Q: A lone cysteine sits in a loop beside a set of strands on this piece of Pasteurella multocida pyruvate kinase, and a 78-residue minibinder is modelled against that site.

The target is: MKPFDLEKALTGEPILTRDHQKGYVKFTIEENSKIKKLVGIVHNGCLTEVEEWLPSGNVLSDDTAPNDIIGMWEEQQPTVTLTLPAPIKTAHHNQEVFKRGNSTIIRFYFDANRDKHRKMLESGSLFYSEEDAQAWLDAMKNARR

The starting binder is: SEEELAALEAIPEAYRRDPEGTRRMFAEAFGPEMADDLFKIGQNLPPSEAARILALLLEEREENPGPKLRYRPRKSSN

Computed backbone of the complex, before any changes:
Amino acid sequence: MKPFDLEKALTGEPILTRDHQKGYVKFTIEENSKIKKLVGIVHNGCLTEVEEWLPSGNVLSDDTAPNDIIGMWEEQQPTVTLTLPAPIKTAHHNQEVFKRGNSTIIRFYFDANRDKHRKMLESGSLFYSEEDAQAWLDAMKNARR
Amino acid sequence: SEEELAALEAIPEAYRRDPEGTRRMFAEAFGPEMADDLFKIGQNLPPSEAARILALLLEEREENPGPKLRYRPRKSSN
């Protein structure tokens, strides 16, 4: 949970209320060059409420309230977990190997005397079978969804 | 907007001239709950604060015509 930051809120970043609703601070009301109130909105489902807060973000000076600002709103980011064949760690000279290309599988014979081939092996980009390389290509296409 | 500007300029004067009639007009246009909120703004806040809060209410109503929109004047607790 990010702490409440009035300057960020005033740029339009959403805030989080005690009741776990999304809100926005729209402007301040000042008296004698000091902030007297914060004014904004809270989205409570289908109900939109215009709210006033003390400069602290609290609705009340001596009690808690559902619309108290407790921090900045954070969007939840989903993740995926994948199980894939491991790349090979060794290869003999002239061994048939497979590499995932951008849209296809590249088959070639490993040349132990070429730096390019040794680097492919070291970077974990080679497989002993087309099926294993294809699994990685399929996973990359599906994860983009 | 032109509607928001007209509302800001007209509302304090309309309330001074005819508070009951103005309240009925807002109830017809915006519903009884919003009319109560607008009445409380005019009665309980300095004019500059009332105008700014009213502008926010009208902006939110224009952007979100489906959801209910409320303002509840807060009692000072200090």

How do they meet?

A: The binder's fourth helix lies across the target's strands, while its own strand pairs with the target backbone from Cys46 to Val50. Every structure and binding outcome here is computed, and none is measured.

Q: What does G42V/L45V/R52A/R70K do?

A: Binder Gly42 has no steady partner, and Leu45 grazes target Lys37. Binder Arg52 rests on target Phe27 and hydrogen-bonds to the Thr28 backbone, while binder Arg70 covers target Leu47 and pairs with Thr48 and Val50. Predicted binding is weaker than at the start. The variant has no reliable placement, so contacts cannot explain why.

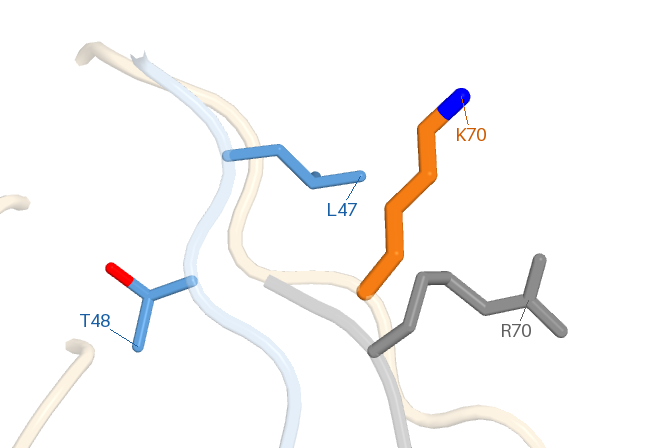
R70K is shown near target Leu47 and Thr48, with the old side chain gray, the new one orange and target residues blue. Dashes in these pictures mark polar contacts in a single prediction; a bond that most other predictions lack is treated as absent in the text.

Q: And E60Q/Y71L?

A: Binder Glu60 forms a salt bridge with target Lys26 and touches Ile41. Binder Tyr71 lies against target Val50 and Glu52, hydrogen-bonding to the latter. This is a predicted loss, with no dependable pose. Removing the charge or the phenol ring could each matter.

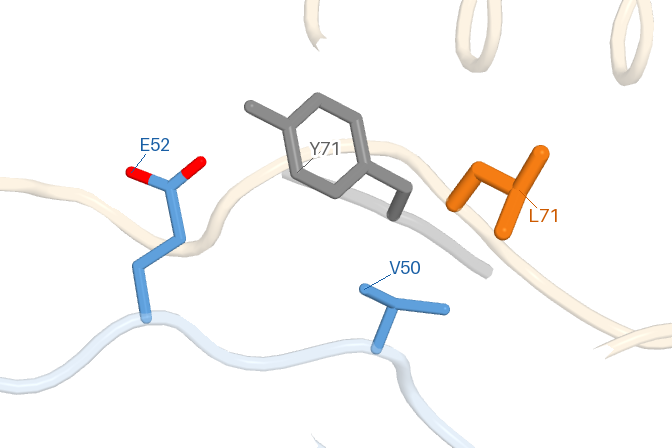
Y71L appears beside target Val50 and Glu52.

Q: How about L56Y/E60M/L69F/R70Q?

A: Binder Leu56 nestles among target Lys26, Phe27, Gly40, Ile41 and Val50, and binder Leu69 touches target Thr48. Glu60 and Arg70 of the binder sit as described. Predicted affinity is lower, and the docking is uncertain. Tyrosine may crowd the leucine's niche, though this variant cannot single it out.

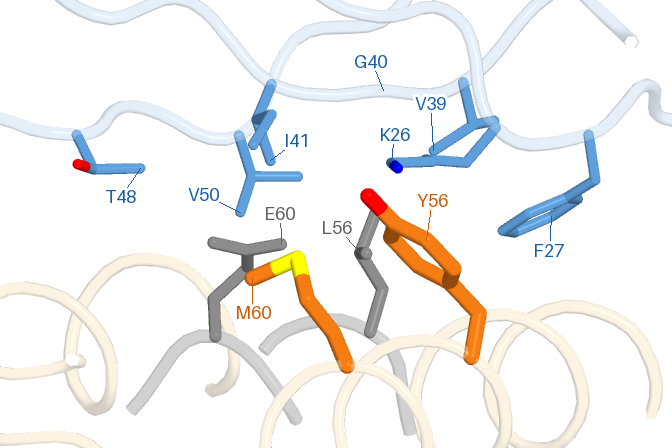
L56Y/E60M is drawn with target residues including Lys26, Phe27, Ile41 and Val50.

Q: What comes of R52F/L57I/K68W/S77L?

A: Besides binder Arg52 on target Phe27, this changes Leu57 on target Val50, Lys68, which pairs with the target backbone at Cys46 and Thr48, and Ser77, which brushes target Asp62. Predicted binding weakens. No trustworthy arrangement emerges, leaving the cause open.

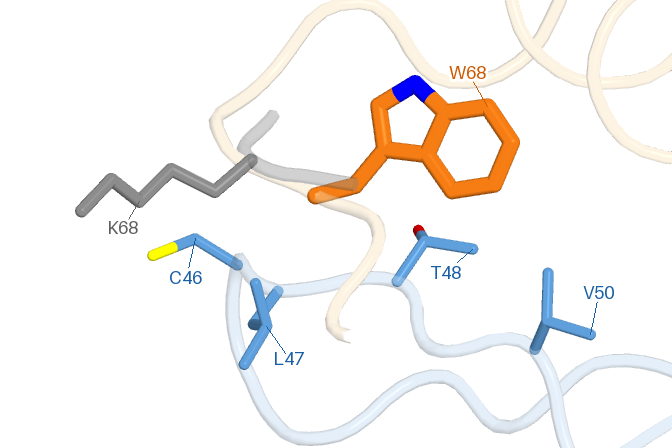
K68W is shown with target Cys46, Leu47, Thr48 and Val50.

Q: And R52E/L57F?

A: Both are in the fourth helix, where Arg52 meets target Phe27 and Thr28, and Leu57 meets target Val50. The result is a predicted loss, so the starting design remains the current lead. Without a settled pose, charge reversal and added bulk are only possible explanations.

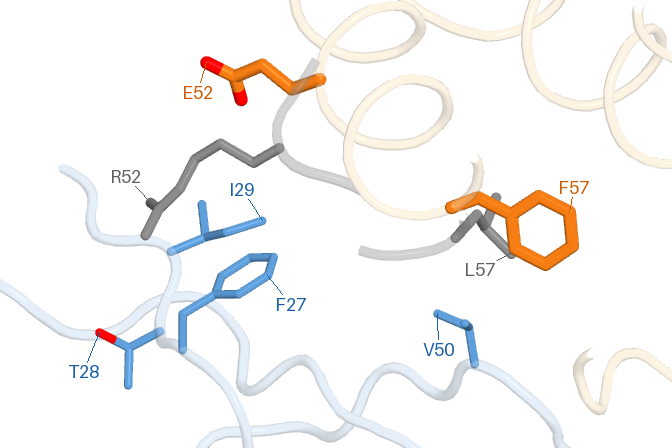
R52E/L57F is laid onto the earlier design's pose, near target Phe27, Thr28, Ile29 and Val50.

Q: What about L45H/K68Q?

A: Binder Leu45, in a loop, only skims target Lys37, and binder Lys68 holds target Cys46 and Thr48 through its backbone. Predicted binding is much stronger, and this becomes the current lead. His45 leans on target Glu52 and hydrogen-bonds to it, while Gln68 keeps the pairing and adds contact with target Leu47. Binder Ile53 reaches target Val39, though binder Glu49 loses its salt bridge to target Lys37. A donor for the carboxylate and closer strand packing may both help.

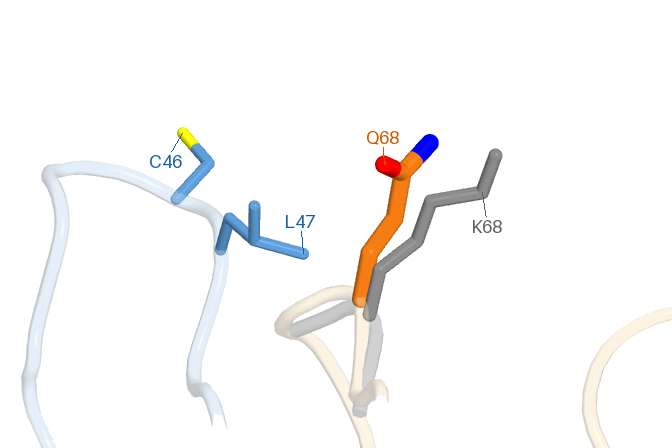
K68Q appears next to target Cys46 and Leu47.

Q: From there, what does Q68K/Y71F do?

A: Binder Gln68 has the contacts just described, and Tyr71 hydrogen-bonds to target Glu52. There is a large predicted loss. Phe71 still covers target Val50 and Glu52 but has no hydroxyl to donate. Lys68 touches target Cys46 but gives up the backbone bond there and the contact with Leu47. Either mutation could be responsible.

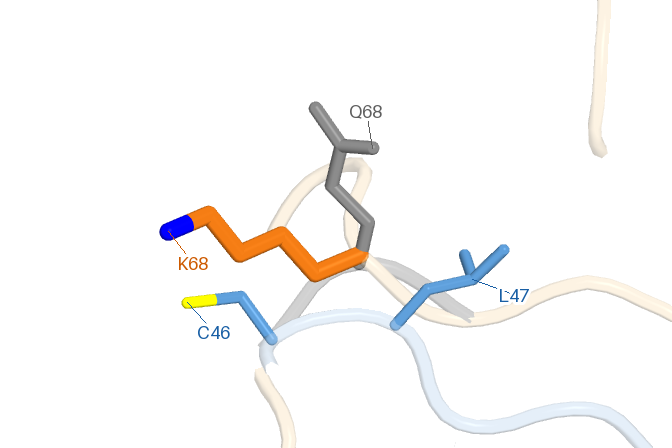
Q68K is drawn beside target Cys46 and Leu47.

Q: And L56I/S77G?

A: Binder Leu56 fills its niche over target Gly40, while binder Ser77 has no regular partner. Predicted affinity is far lower. Ile56 retains only target Lys26 and Phe27, and Gly77 grazes target Lys37. Binder Arg74 gains a salt bridge to target Glu51, but the helix loses links to target Lys36, Thr28 and Val39. Isoleucine's branching near the backbone may unseat the helix.

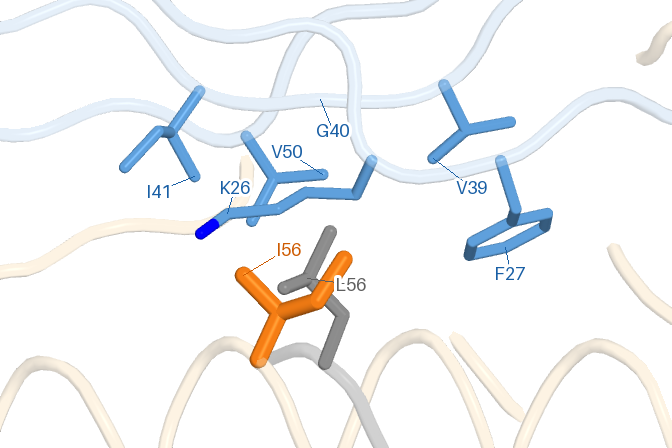
L56I is shown among target Lys26, Phe27, Val39, Gly40, Ile41 and Val50.

Q: How does L57I/Y71N fare?

A: Both original residues contact target Val50, and Tyr71 also holds target Glu52. Predicted binding is much weaker. Ile57 stays on the valine, but Asn71 hardly reaches it, and the binder's strand loses its bond to target Cys46 and Arg70's contact with target Leu47. Asparagine is probably too short to replace the ring.

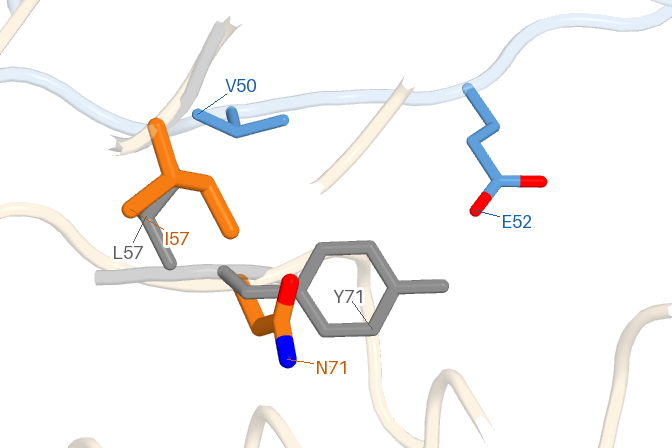
L57I/Y71N appears with target Val50 and Glu52.

Q: What happens with H45Y/R52V/E60I/R74Q?

A: Binder His45, Arg52 and Glu60 touch target Glu52, Phe27 and Ile41 respectively, and binder Arg74 brushes target Val59. The predicted loss is large. No credible pose remains to show which mutation matters.

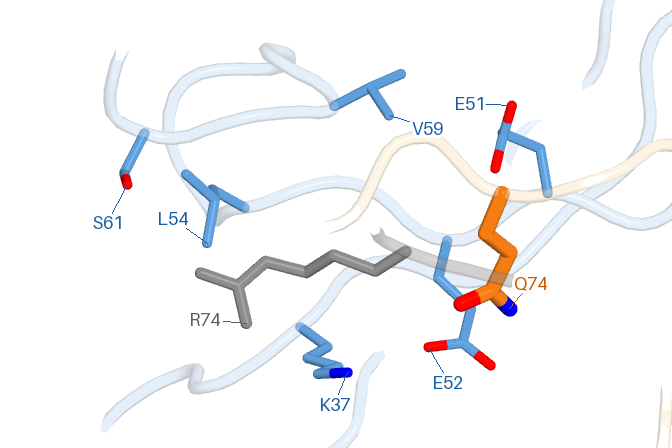
R74Q is laid onto the earlier design's pose, near target residues including Glu51, Glu52 and Val59.

Q: And R52P/R70I?

A: Binder Arg52 bonds to the target's Thr28 backbone, and binder Arg70 lies over target Leu47. Predicted affinity is lower. Pro52 keeps target Phe27 but lacks that bond. Ile70 keeps its strand contacts and adds target Glu49, and binder Ile53 gains target Phe27 and Ile29, yet the backbone bond to target Cys46 disappears. The extra packing apparently fails to repay the lost hydrogen bonds.

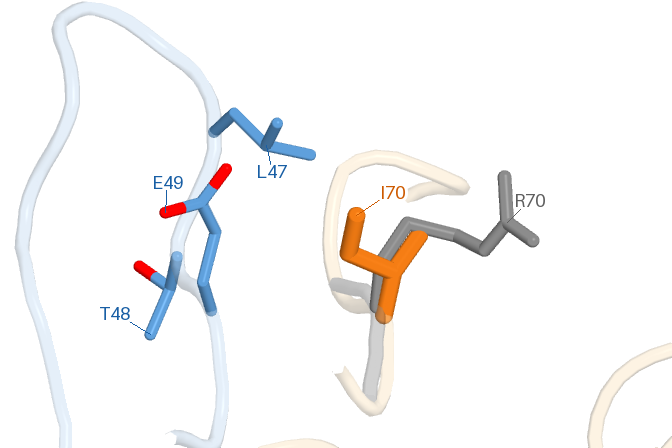
R70I is drawn with target Leu47, Thr48 and Glu49.

Q: What about R70M/R74L?

A: Binder Arg70 pairs with target Thr48 and Val50, while binder Arg74 just reaches target Val59. Predicted binding is far weaker. Met70 keeps the pairing and adds target Glu49, and Leu74 settles against target Lys37, Glu52, Trp53 and Val59. The bond to target Cys46 goes again, which may matter, but the mostly richer contacts do not explain so large a drop.

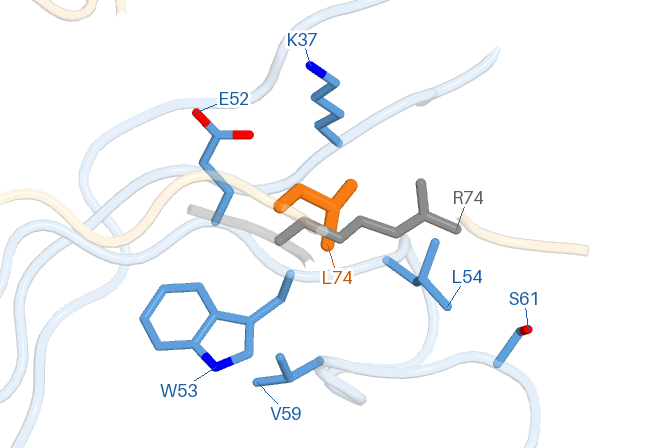
R74L is shown with target residues including Lys37, Glu52, Trp53 and Val59.

Q: And E49P/L56I?

A: Binder Glu49 touches target Ile29 and forms a salt bridge with Lys36, and binder Leu56 occupies its usual niche. A large predicted loss follows, with no reliable docking. Both variants carrying L56I do badly, which casts suspicion on it, though neither isolates it.

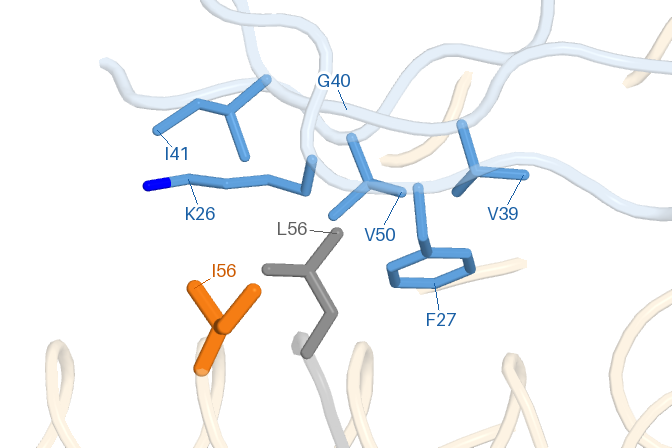
L56I appears amid target residues including Phe27, Gly40, Ile41 and Val50.

Q: What does P67R/S77L bring?

A: Binder Pro67, just before the strand, skims target Cys46 and Thr48, and binder Ser77 has no lasting contact. Predicted affinity is higher, making this the current lead. Arg67 lies along target Cys46 and hydrogen-bonds to Thr48 and the Gly45 backbone, while Leu77 finds target Val59. A long hydrogen-bond donor and a nonpolar contact plausibly secure the loops on either side of the strand.

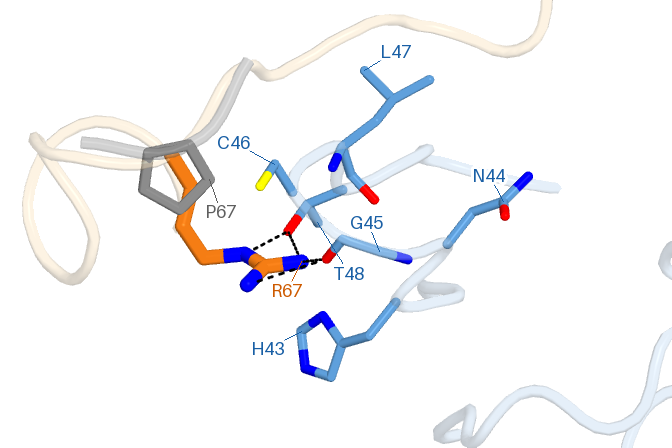
P67R is drawn beside the target stretch from His43 to Thr48.

Q: How about L38A/K40A/E49N/K75P?

A: Of these binder residues, only Glu49 steadily engages the target, at Ile29 and Lys36. This is a predicted gain, and all four mutations pass into the current lead. Asn49 keeps target Ile29 without the salt bridge, the other three stay out of contact, and binder Leu56 regains target Val50. The helix may seat better, but the contacts explain little.

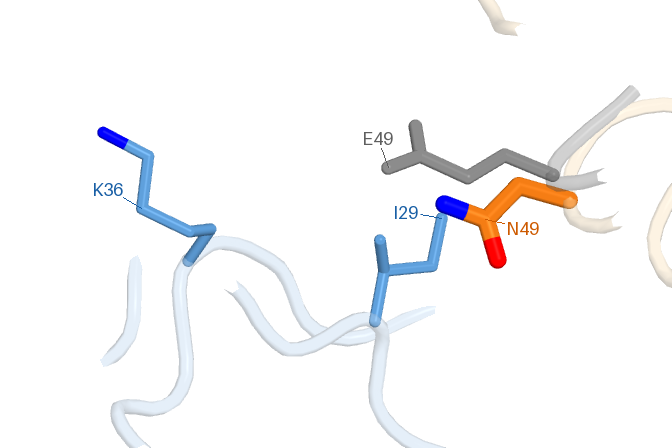
E49N is shown near target Ile29 and Lys36.

Q: And R52K/R67S/Q68K/R72A?

A: Binder Arg52, Arg67 and Gln68 bond to the target backbone at Thr28, Gly45 and Cys46 respectively. Binder Arg72 touches target Glu49 and Glu51, forms a salt bridge with the former and pairs with target Val50. Predicted binding is about the same, so the current lead stands. Lys52 and Ser67 lose their hydrogen bonds and Ala72 its salt bridge, but Lys68 and Ala72 preserve the backbone pairing, which may be what counts most here.

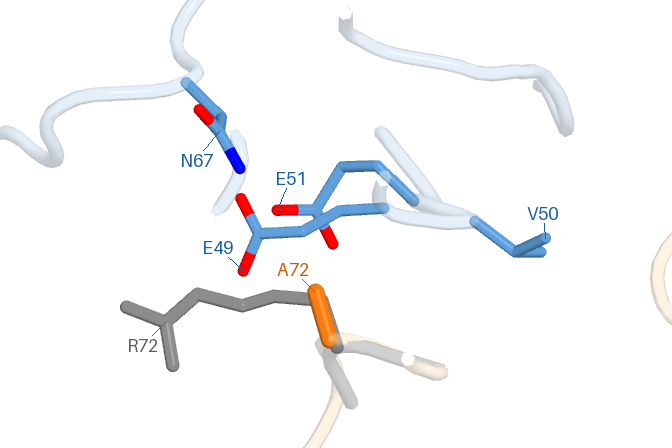
R72A appears with target Glu49, Val50, Glu51 and Asn67.

Q: Which design is best overall?

A: The one carrying L38A/K40A/L45H/E49N/P67R/K68Q/K75P/S77L, with a confidently modelled interface and much stronger predicted binding than the start.

Its sequence is: SEEELAALEAIPEAYRRDPEGTRRMFAEAFGPEMADDAFAIGQNHPPSNAARILALLLEEREENPGRQLRYRPRPSLN

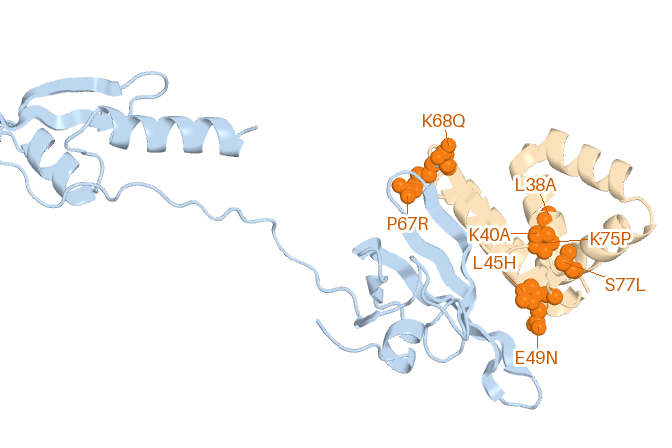
The whole final complex shows the target in pale blue and the binder in pale orange, with side chains that differ from the start as orange spheres.

Q: So what does this target want from a binder?

A: The predictions favor unbroken backbone pairing of binder positions 68, 70 and 72 with target Cys46, Thr48 and Val50. Beside it they favor a nonpolar helix face, with binder Ile53, Leu56 and Leu57 covering target Phe27, Ile29, Val39, Ile41 and Val50. Around that core they favor hydrogen-bonding rings, binder His45 and Tyr71, at target Glu52. Binder arginines at 52, 67 and 72 supply further polar contacts, though one variant replaces them all without a net predicted cost.

They disfavor variants that reshape binder Leu56, strip Tyr71 of its hydroxyl or ring, or add hydrophobic contact while the pairing frays at target Cys46. Since every variant combines mutations, each of these preferences remains an inference.